# Reshaping a nanobody against yeast YOR238W

The surface that this nanobody covered on YOR238W, an uncharacterized protein from Saccharomyces cerevisiae, was built mostly from helices, with a few loops between them. It mixed aromatic and other hydrophobic side chains with many acidic and basic ones.

Target sequence: MDEKVELILVPCHSIWKSSSHPSDNSVNLGQLPEYWHLAPFQYEGNDHLAFIKHGLTAIKLLLQRFDTATVIFSGSQTKKEAGAISEAQSYYFLFEKLIRYVMSNDNIDVPNFDNELRLLLKEVKNLLSSQNVNVDELFYGGSITTEEFSLDSFDNLIYSIYRFEEVNKKFPQKITIIGFAFKMPRFISCHAKAIDYPQSNITYIGIDPKPANYNQTQLSKYYDDLVQMEDKNALSLFSSDWYATKDRLLTKKRSRNPFNRTAPYAQNIFCKENGKRIEGIEDDEEYFETKIKCKMPWSSPRQ

Starting nanobody: QLQLVESGGGLVQAGGSLRLSCTASGSDYAMGWFRQGPGKEREFVAYISWSGGSTYYADSVKGRFTISRDNAKNTLYLQMNSLKSEDTAVYYCAAGEWYSDLSYDYWGKGTRVTVSS

Co-folded model of the target and the binder:
């Protein structure tokens, strides 16, 4: 039996509308923004194409590391208007549909995919064909799964670690996160450190949004605004609230849970005995030093 | 808590114009307009960045609709020209903190636009 040691984590950012049908006989493969529940700012960046690049990159890596890796899509039921479907489950459905589409069609030139995405899809098709991949085994055999309770990026990391253990009966020795490049500092410099995950064992692959038809001045301003808003709305907040238990981060977390989901990971130190989240950690450094440092199953041993 | 209040909807003849407004209780949000036609899913119409420096339009309204904002009044506008029957919908103002983990945190109650032929 293969020994799974690597978590390939894809934090999710929206919900794909599987029931949306184009009027022009094309197939919904997530290529148009109206196939997703997008925020206004996500239209500017063509963020939906980045979501597909993240998932295809994760599947590409899995195909290269099939015996040792598990892909986890991570994201909860965050949109009341979408109903009781999680971001993670919607990604799982989309990527199964997309992979079956490329295995069933010689021409995989999907309208509205950009050039980078077209090349990535071709690479994935070539790997699937050259390895004679059984798509049922890929999706139903335990190599790709979902984590459906995360309400922020801290949850994406910690809940996916526990989900990996739930599936594979051990904690990941290596983590590869595939997400937006501008979010890398919060995952690596905040979240991984806050849970004492060894820095040498975690890697981040970043793929940013890409506005269409912007000249170089507009692109530069767009990416500057991304970095500024990431700092204002996330990075600086997590730097003073490591576990998202208070103030603005807790309020945001609560607002993302319209269906009142509670994570089932019994070993999760960040939940109370009654299954509710820990809130109101006053001194994060003291909490880390007394509860986390060198005490997690994934912590490096002290010498 | 951000509050959003739309106004300016009504009945208008095809080829006519309307101006929608949305008053917000704050100014540091990216804002946009969405609409939902009869029997249709809600769809994107227009976006303006929190700085006001970037705008983006759905293809179906490009060249006919103009989004703008007045920072002194915390008000978002949608100028709708050359209206067509397909533009009949409830129009919603929406706002969100840019890249706050994809939350569309705040929605107005909507204002109805009916375009008669």
């Amino acid at each position: 039996m293969d020994e799974k040691v690597e978590l390939i984590l894809v934090p999710c950012h929206s919900i794909w509308k599987s029931s949306s049908h184009p009027s022009d006989n094309s197939v919904n493969l997530g290529q148009l923004p109206e196939y997703w529940h997008l925020a206004p700012f996500q239209y500017e960046g063509n963020d939906h194409l980045a979501f597909i690049k993240h998932g295809l990159t994760a599947i590409k890596l899995l195909l290269q590391r099939f015996d040792t890796a598990t892909v986890i899509f991570s994201g909860s039921q965050t949109k009341k208007e979408a109903g009781a479907i999680s971001e993670a489950q919607s990604y799982y459905f989309l990527f199964e549909k997309l992979i079956r589409y490329v295995m069933s069609n010689d021409n995989i030139d999907v309208p509205n995919f950009d050039n980078e995405l077209r090349l990535l899809l071709k690479e994935v098709k070539n790997l699937l064909s050259s390895q004679n991949v059984n798509v049922d085994e890929l999706f139903y055999g335990g190599s790709i799964t979902t984590e459906e309770f995360s309400l922020d990026s801290f949850d994406n990391l910690i809940y996916s670690i526990y989900r990996f253990e739930e599936v594979n009966k051990k904690f990941p020795q290596k983590i590869t996160i595939i997400g937006f490049a501008f979010k890398m500092p919060r995952f690596i410099s905040c979240h991984a450190k806050a849970i004492d995950y060894p820095q040498s064992n975690i890697t981040y692959i970043g793929i940013d949004p890409k506005p269409a038809n912007y000249n170089q001045t507009q692109l530069s301003k767009y990416y500057d605004d991304l970095v500024q808003m990431e700092d204002k709305n996330a990075l600086s907040l997590f730097s003073s609230d490591w576990y998202a238990t208070k103030d603005r981060l807790l309020t945001k977390k609560r607002s993302r849970n319209p269906f009142n989901r509670t994570a089932p990971y019994a070993q999760n130190i960040f939940c109370k005995e009654n299954g509710k989240r820990i809130e109101g950690i006053e001194d994060d450094e003291e909490y880390f030093e007394t509860k986390i440092k060198c005490k997690m199953p994934w912590s490096s041993p002290r010498q | 808590q951000l509050q959003l209040v739309e106004s300016g909807g009504g009945l208008v003849q095809a080829g006519g114009s309307l101006r929608l407004s949305c008053t917000a209780s704050g100014s540091d949000y990216a804002m946009g307009w969405f609409r939902q036609g009869p029997g249709k899913e809600r769809e994107f119409v227009a976006y303006i960045s929190w700085s006001g420096g970037s705008t983006y339009y759905a293809d179906s309204v490009k060249g006919r609709f103009t989004i703008s904002r007045d920072n002194a009044k915390n008000t978002l506008y949608l100028q709708m020209n050359s209206l067509k029957s397909e533009d009949t919908a409830v129009y919603y103002c929406a706002a969100g903190e840019w890249y706050s983990d994809l939350s569309y945190d705040y929605w107005g109650k909507g204002t109805r636009v009916t375009v008669s032929s």

All structures and outcomes described here came from computation, and none was measured in an experiment. Residues are numbered sequentially along each chain, without an antibody numbering scheme.

At the start, binder Y47, W98 and Y99 gathered around target F41, while binder D28, E97 and D101 formed salt bridges with target lysines and arginines. Each trial altered the best design so far, called the incumbent, and was judged against it.

## Trial 1: G26->E/Y47->S

The changes G26->E/Y47->S were predicted to be tolerated, with no clear gain, so the starting design stayed. Binder position 26 made no lasting contact as either residue. Binder Y47 had rested against target P40, F41 and E44 and hydrogen-bonded to E44, whereas the small serine reached only P40. The contacts did not explain why that loss cost so little.

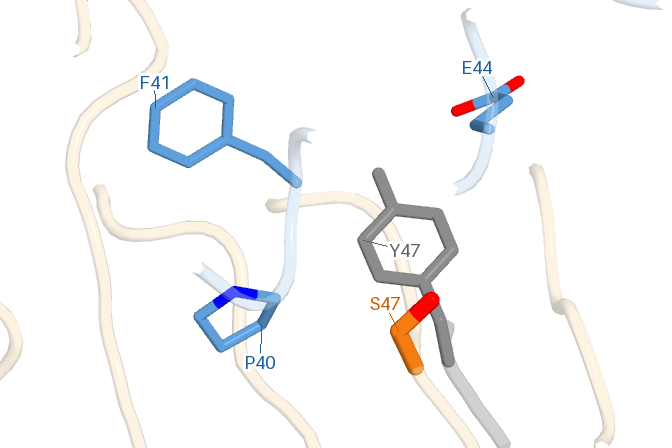
Binder change Y47->S beside target P40, F41 and E44, with the old side chain gray, the new one orange and target residues blue. Throughout, dashed lines are the polar contacts of just the one model drawn; only those that persist from model to model count as bonds in the text.

## Trial 2: G26->R/Y47->S

G26->R/Y47->S gave a poorer predicted binder and was discarded. Binder S47 again lost the tyrosine's contacts, this time lying against target Y43, and binder R26 brought a positive charge near target R248. Since the same serine had been tolerated alongside glutamate, repulsion between the arginines was the likely cause.

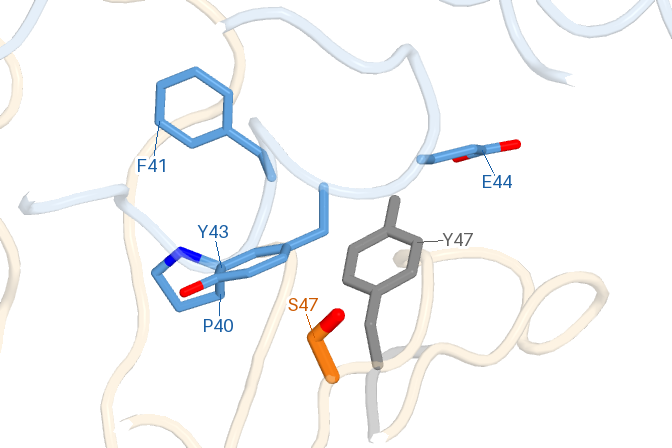
Binder change Y47->S with target P40, F41, Y43 and E44.

## Trial 3: Y47->S/Y106->S

Predicted binding was about the same with Y47->S/Y106->S, and the incumbent held. Binder S47 only grazed target P40 and Y43, while binder position 106 had no stable partner before or after. Despite its contacts, the tyrosine at 47 appeared dispensable.

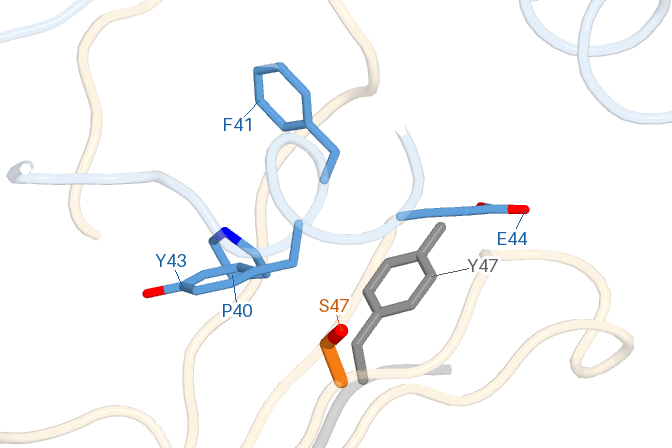
Binder change Y47->S near target P40, F41, Y43 and E44.

## Trial 4: S54->N/W98->T/L102->T

S54->N/W98->T/L102->T was predicted to improve binding and became the incumbent. Binder N54 preserved the serine's hydrogen bond to target E44. Binder T98 still touched target F41 and M229, but gave up the tryptophan's contacts with Y222 and D225 and a backbone hydrogen bond to N233. Binder T102 settled against target R256, where leucine had found no partner.

A large ring at 98 was evidently unnecessary, though the gain could not be assigned to any one change.

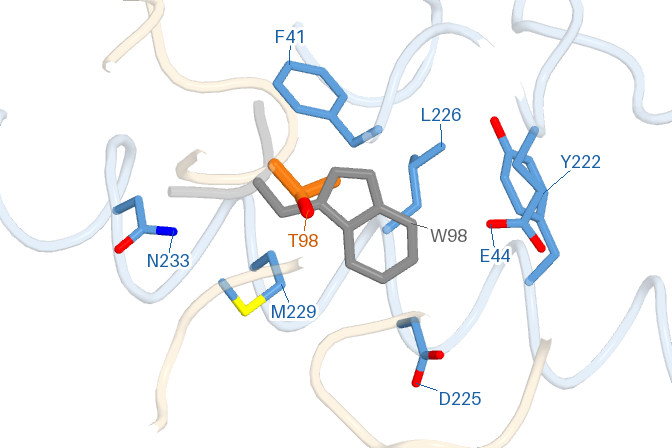
Binder change W98->T among target residues including F41, Y222, D225, M229 and N233.

## Trial 5: S49->R/T98->M/T102->D

By the model, S49->R/T98->M/T102->D left the nanobody about as likely to bind, and it was not kept. Binder R49 formed salt bridges with target E44 and D225, where serine had only brushed D225. Binder M98 retained target F41 and M229 and regained the backbone bond to N233. Binder D102 left target R256 for F41, Q42 and a salt bridge with K79.

However, the nanobody shifted on the target, and binder N54 and D101 lost their hydrogen bonds to target E44 and the S153 backbone, respectively. Gains and losses may have cancelled.

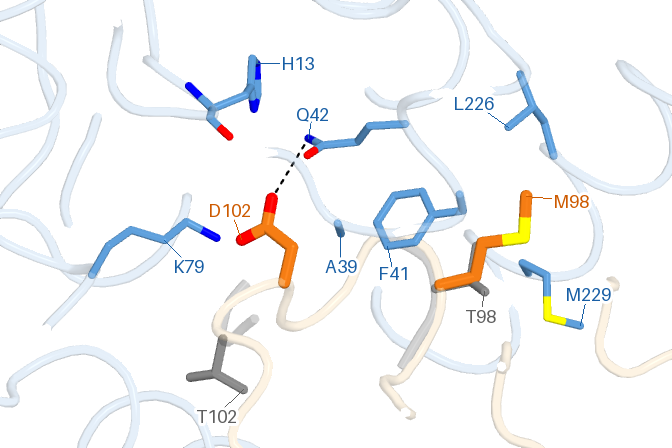
Binder changes T102->D/T98->M near target F41, Q42, K79 and M229, with the old binder laid onto the new pose.

## Trial 6: Y56->S/T98->L/Y99->H/S103->Y

The combination Y56->S/T98->L/Y99->H/S103->Y was predicted to impair binding and was dropped. Binder S56 kept target E44 but no longer reached Y43. Binder L98 met the same partners as threonine, and H99 held on to target F182, L226 and R186 while adding F41. Binder Y103 exchanged target K79 for H13, A39, F41 and Q42.

Removing the tyrosines at 56 and 99 may have left the interface less well filled, but neither change was tested alone.

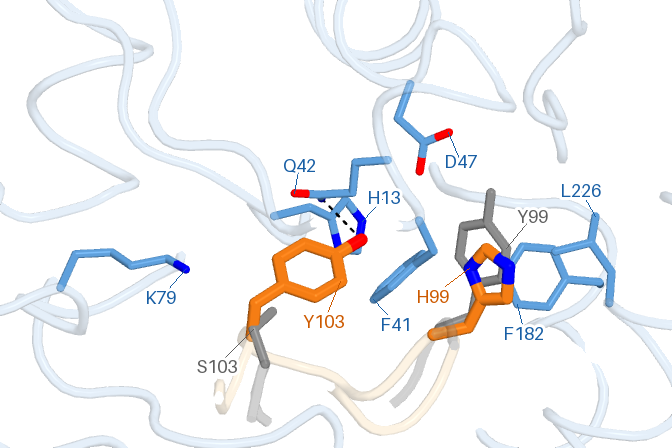
Binder changes Y99->H/S103->Y with target H13, F41, Q42, D47, K79, F182 and L226.

## Trial 7: N54->R/G96->S/T98->P/S103->D/Y106->V

N54->R/G96->S/T98->P/S103->D/Y106->V produced a better predicted binder, and the whole set was carried forward. Where binder N54 had hydrogen-bonded to target E44, arginine formed salt bridges with both E44 and D225 and lay against Y222. Its length and positive charge suited this acidic patch.

Binder S96 gained contact with target F41, and binder P98 kept F41 and M229 while restoring the backbone bond to N233. Binder D103 traded firm contact with target K79 for glancing ones, and V106 remained unengaged. The arginine was a plausible contributor, as was a loop stiffened by proline, but their effects were not separated.

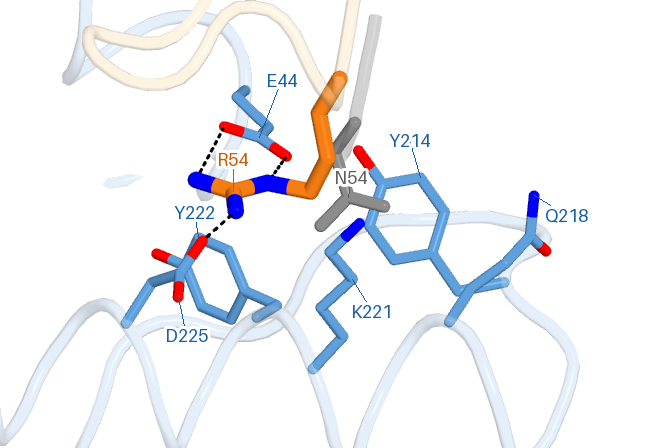
Binder change N54->R among target residues including E44, Y222 and D225.

## Trial 8: S49->H

S49->H was predicted to be neutral, leaving the incumbent in place. The histidine gave an idle binder position a hydrogen bond to target D225. Meanwhile, binder R54 lost its close fit against target E44 and Y222, and binder W50 lost Q228, which may have offset the new bond.

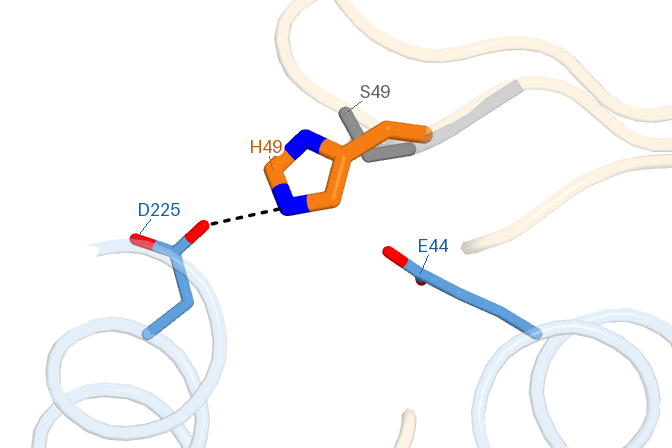
Binder change S49->H beside target E44 and D225.

## Trial 9: A30->S/Y104->M

A30->S/Y104->M made little difference to predicted binding and was set aside. Binder position 30 skimmed target F41 as either residue. Binder Y104 had leaned on target S255, while methionine only brushed it and K252, suggesting that the ring contributed little.

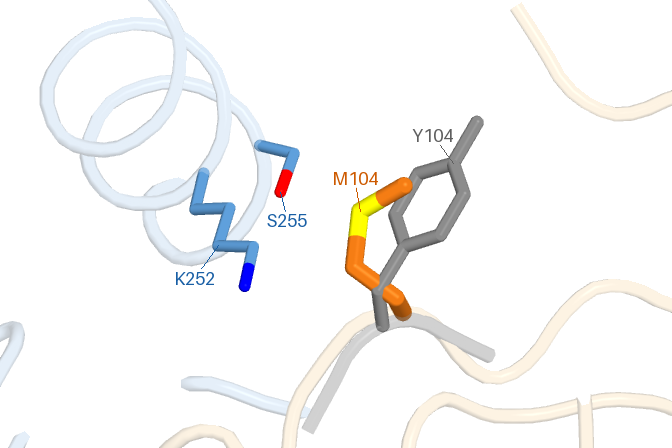
Binder change Y104->M beside target K252 and S255.

## Trial 10: S96->A/Y104->L

S96->A/Y104->L was predicted to boost binding slightly, enough to replace the incumbent. Binder A96 sat against target F41 as serine had, and binder L104 exchanged the tyrosine's contact with target S255 for light touches on S255 and R256. A methyl group may suit the F41 ring better than a hydroxyl does, but the contacts offered no clear explanation.

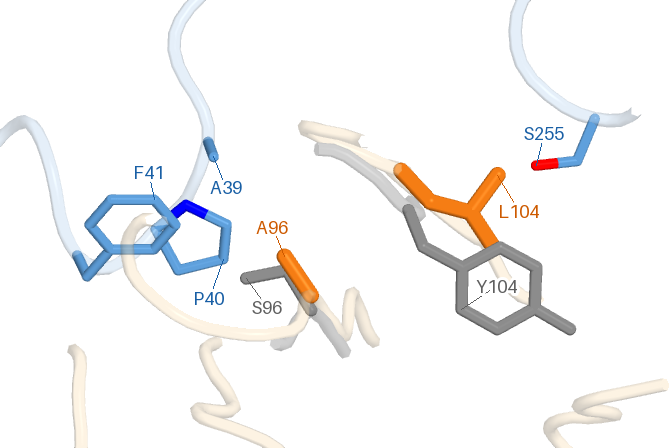
Binder changes S96->A/Y104->L with target A39, P40, F41 and S255.

## Trial 11: G53->D/S100->Q/L104->M

With G53->D/S100->Q/L104->M, the design was neither a better nor a poorer predicted binder, so the incumbent stayed. Binder D53 found no steady partner, and M104 grazed target S255. Binder Q100 hydrogen-bonded to target R186 in place of K252 and touched N233. Its neighbor Y99 lost hydrogen bonds to target D47 and R186, so the exchange may have been roughly even.

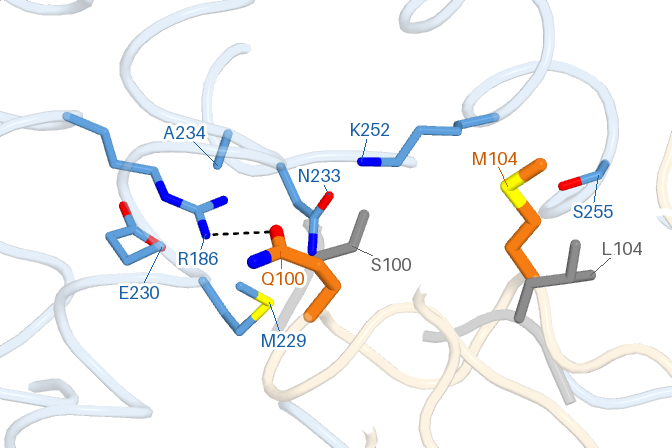
Binder changes S100->Q/L104->M near target residues including R186, N233, K252 and S255.

## Trial 12: A30->S/G53->D/L104->M

A30->S/G53->D/L104->M was predicted to be tolerated but brought no advantage and was not adopted. Binder S30 loosened contact with target F41, while binder M104 sat more firmly on target S255. Unlike glycine, binder D53 reached the target, forming a salt bridge with K221 but also approaching D225. Attraction and repulsion may have balanced.

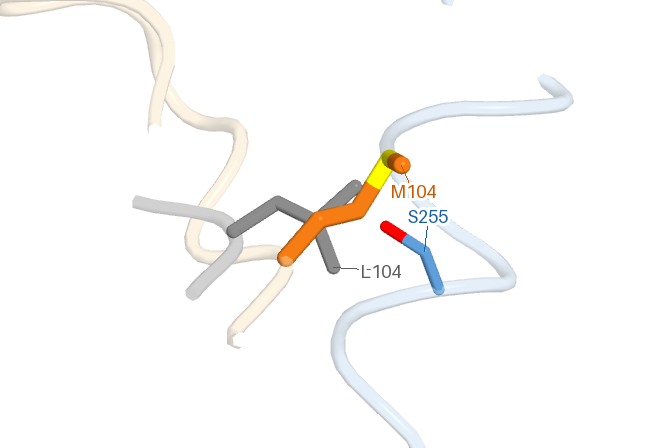
Binder change L104->M beside target S255.

## Trial 13: G53->E/L104->M

G53->E/L104->M left predicted binding essentially unchanged, and the incumbent remained. Binder E53 made only a fleeting contact with target K221, and binder M104 again rested on target S255. Both positions seemed forgiving of the residues tried.

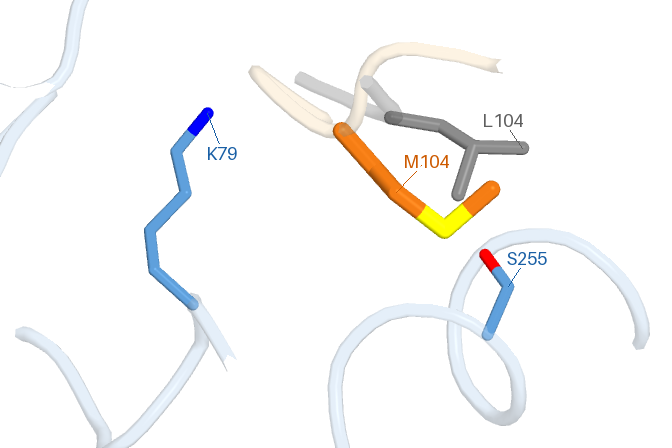
Binder change L104->M with target K79 and S255.

## Trial 14: R54->Y/Y56->M

R54->Y/Y56->M was predicted to be severely damaging and was rejected. Binder Y54 lost the arginine's salt bridges to target E44 and D225 and lay against Y214 instead. Binder M56 retained target Y43 but lost E44. The nanobody also shifted, taking binder P98 and Y99 off target F41 and binder W50 off target M229.

Losing the positive charge probably helped unsettle the interface, although the change at 56 may have shared the blame.

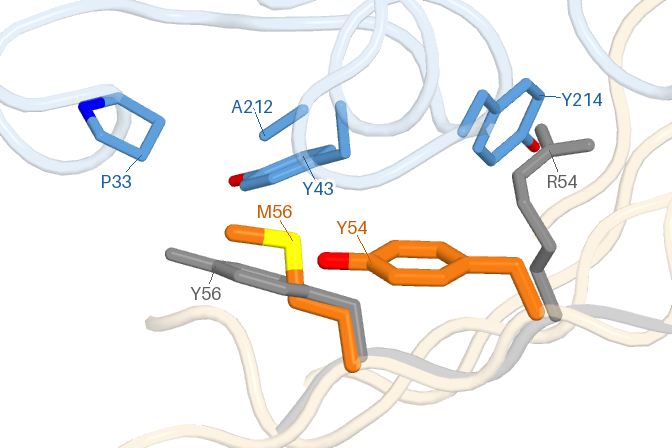
Binder changes R54->Y/Y56->M near target P33, Y43, A212 and Y214, with the old binder laid onto the new pose.

## The final design

The best design came from trial 10 and differed from the start by S54->R/G96->A/W98->P/L102->T/S103->D/Y104->L/Y106->V. By the model it was far more likely to bind than the starting nanobody, although confidence in its interface was moderate.

Final sequence: QLQLVESGGGLVQAGGSLRLSCTASGSDYAMGWFRQGPGKEREFVAYISWSGGRTYYADSVKGRFTISRDNAKNTLYLQMNSLKSEDTAVYYCAAAEPYSDTDLDVWGKGTRVTVSS

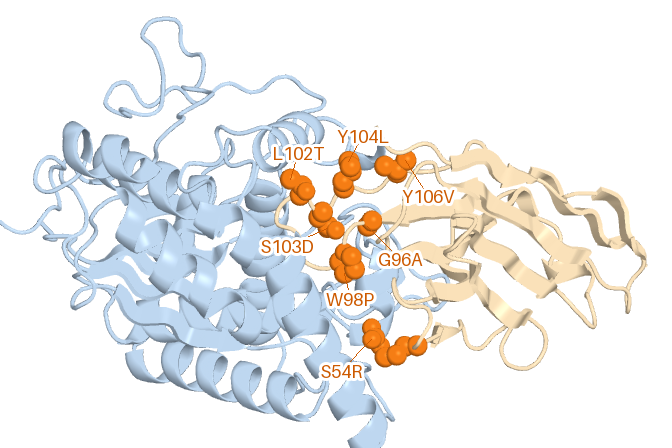
The final complex, with the target pale blue, the binder pale orange and side chains that differ from the start as orange spheres.

## What this target wants from a binder

The predictions favored a hydrophobic center around target F41 and M229, covered by small binder residues at 30 and 96, proline at 98 and aromatic rings at 50 and 99. Binder Y99 also reached target F182 and L226 and hydrogen-bonded to D47 and Y222. Nearby, binder F34, F44 and Y56 covered target Y43.

Around that center, the favored designs largely matched the target's charges. Binder position 54 carried a long, positive side chain between target E44 and D225. Acidic binder residues at 28, 97, 101 and 105 faced target K232, the R248 and K252 pair, R186 and K79, respectively. Many of these positions were never varied, so their roles rested on modelled contacts alone. Binder positions 47, 49, 53, 104 and 106 accepted substitutions more readily, and extra contacts did not reliably help.

The predictions argued against a positive charge at binder position 26 near target R248, and against combinations that removed binder Y56 together with either R54 or Y99.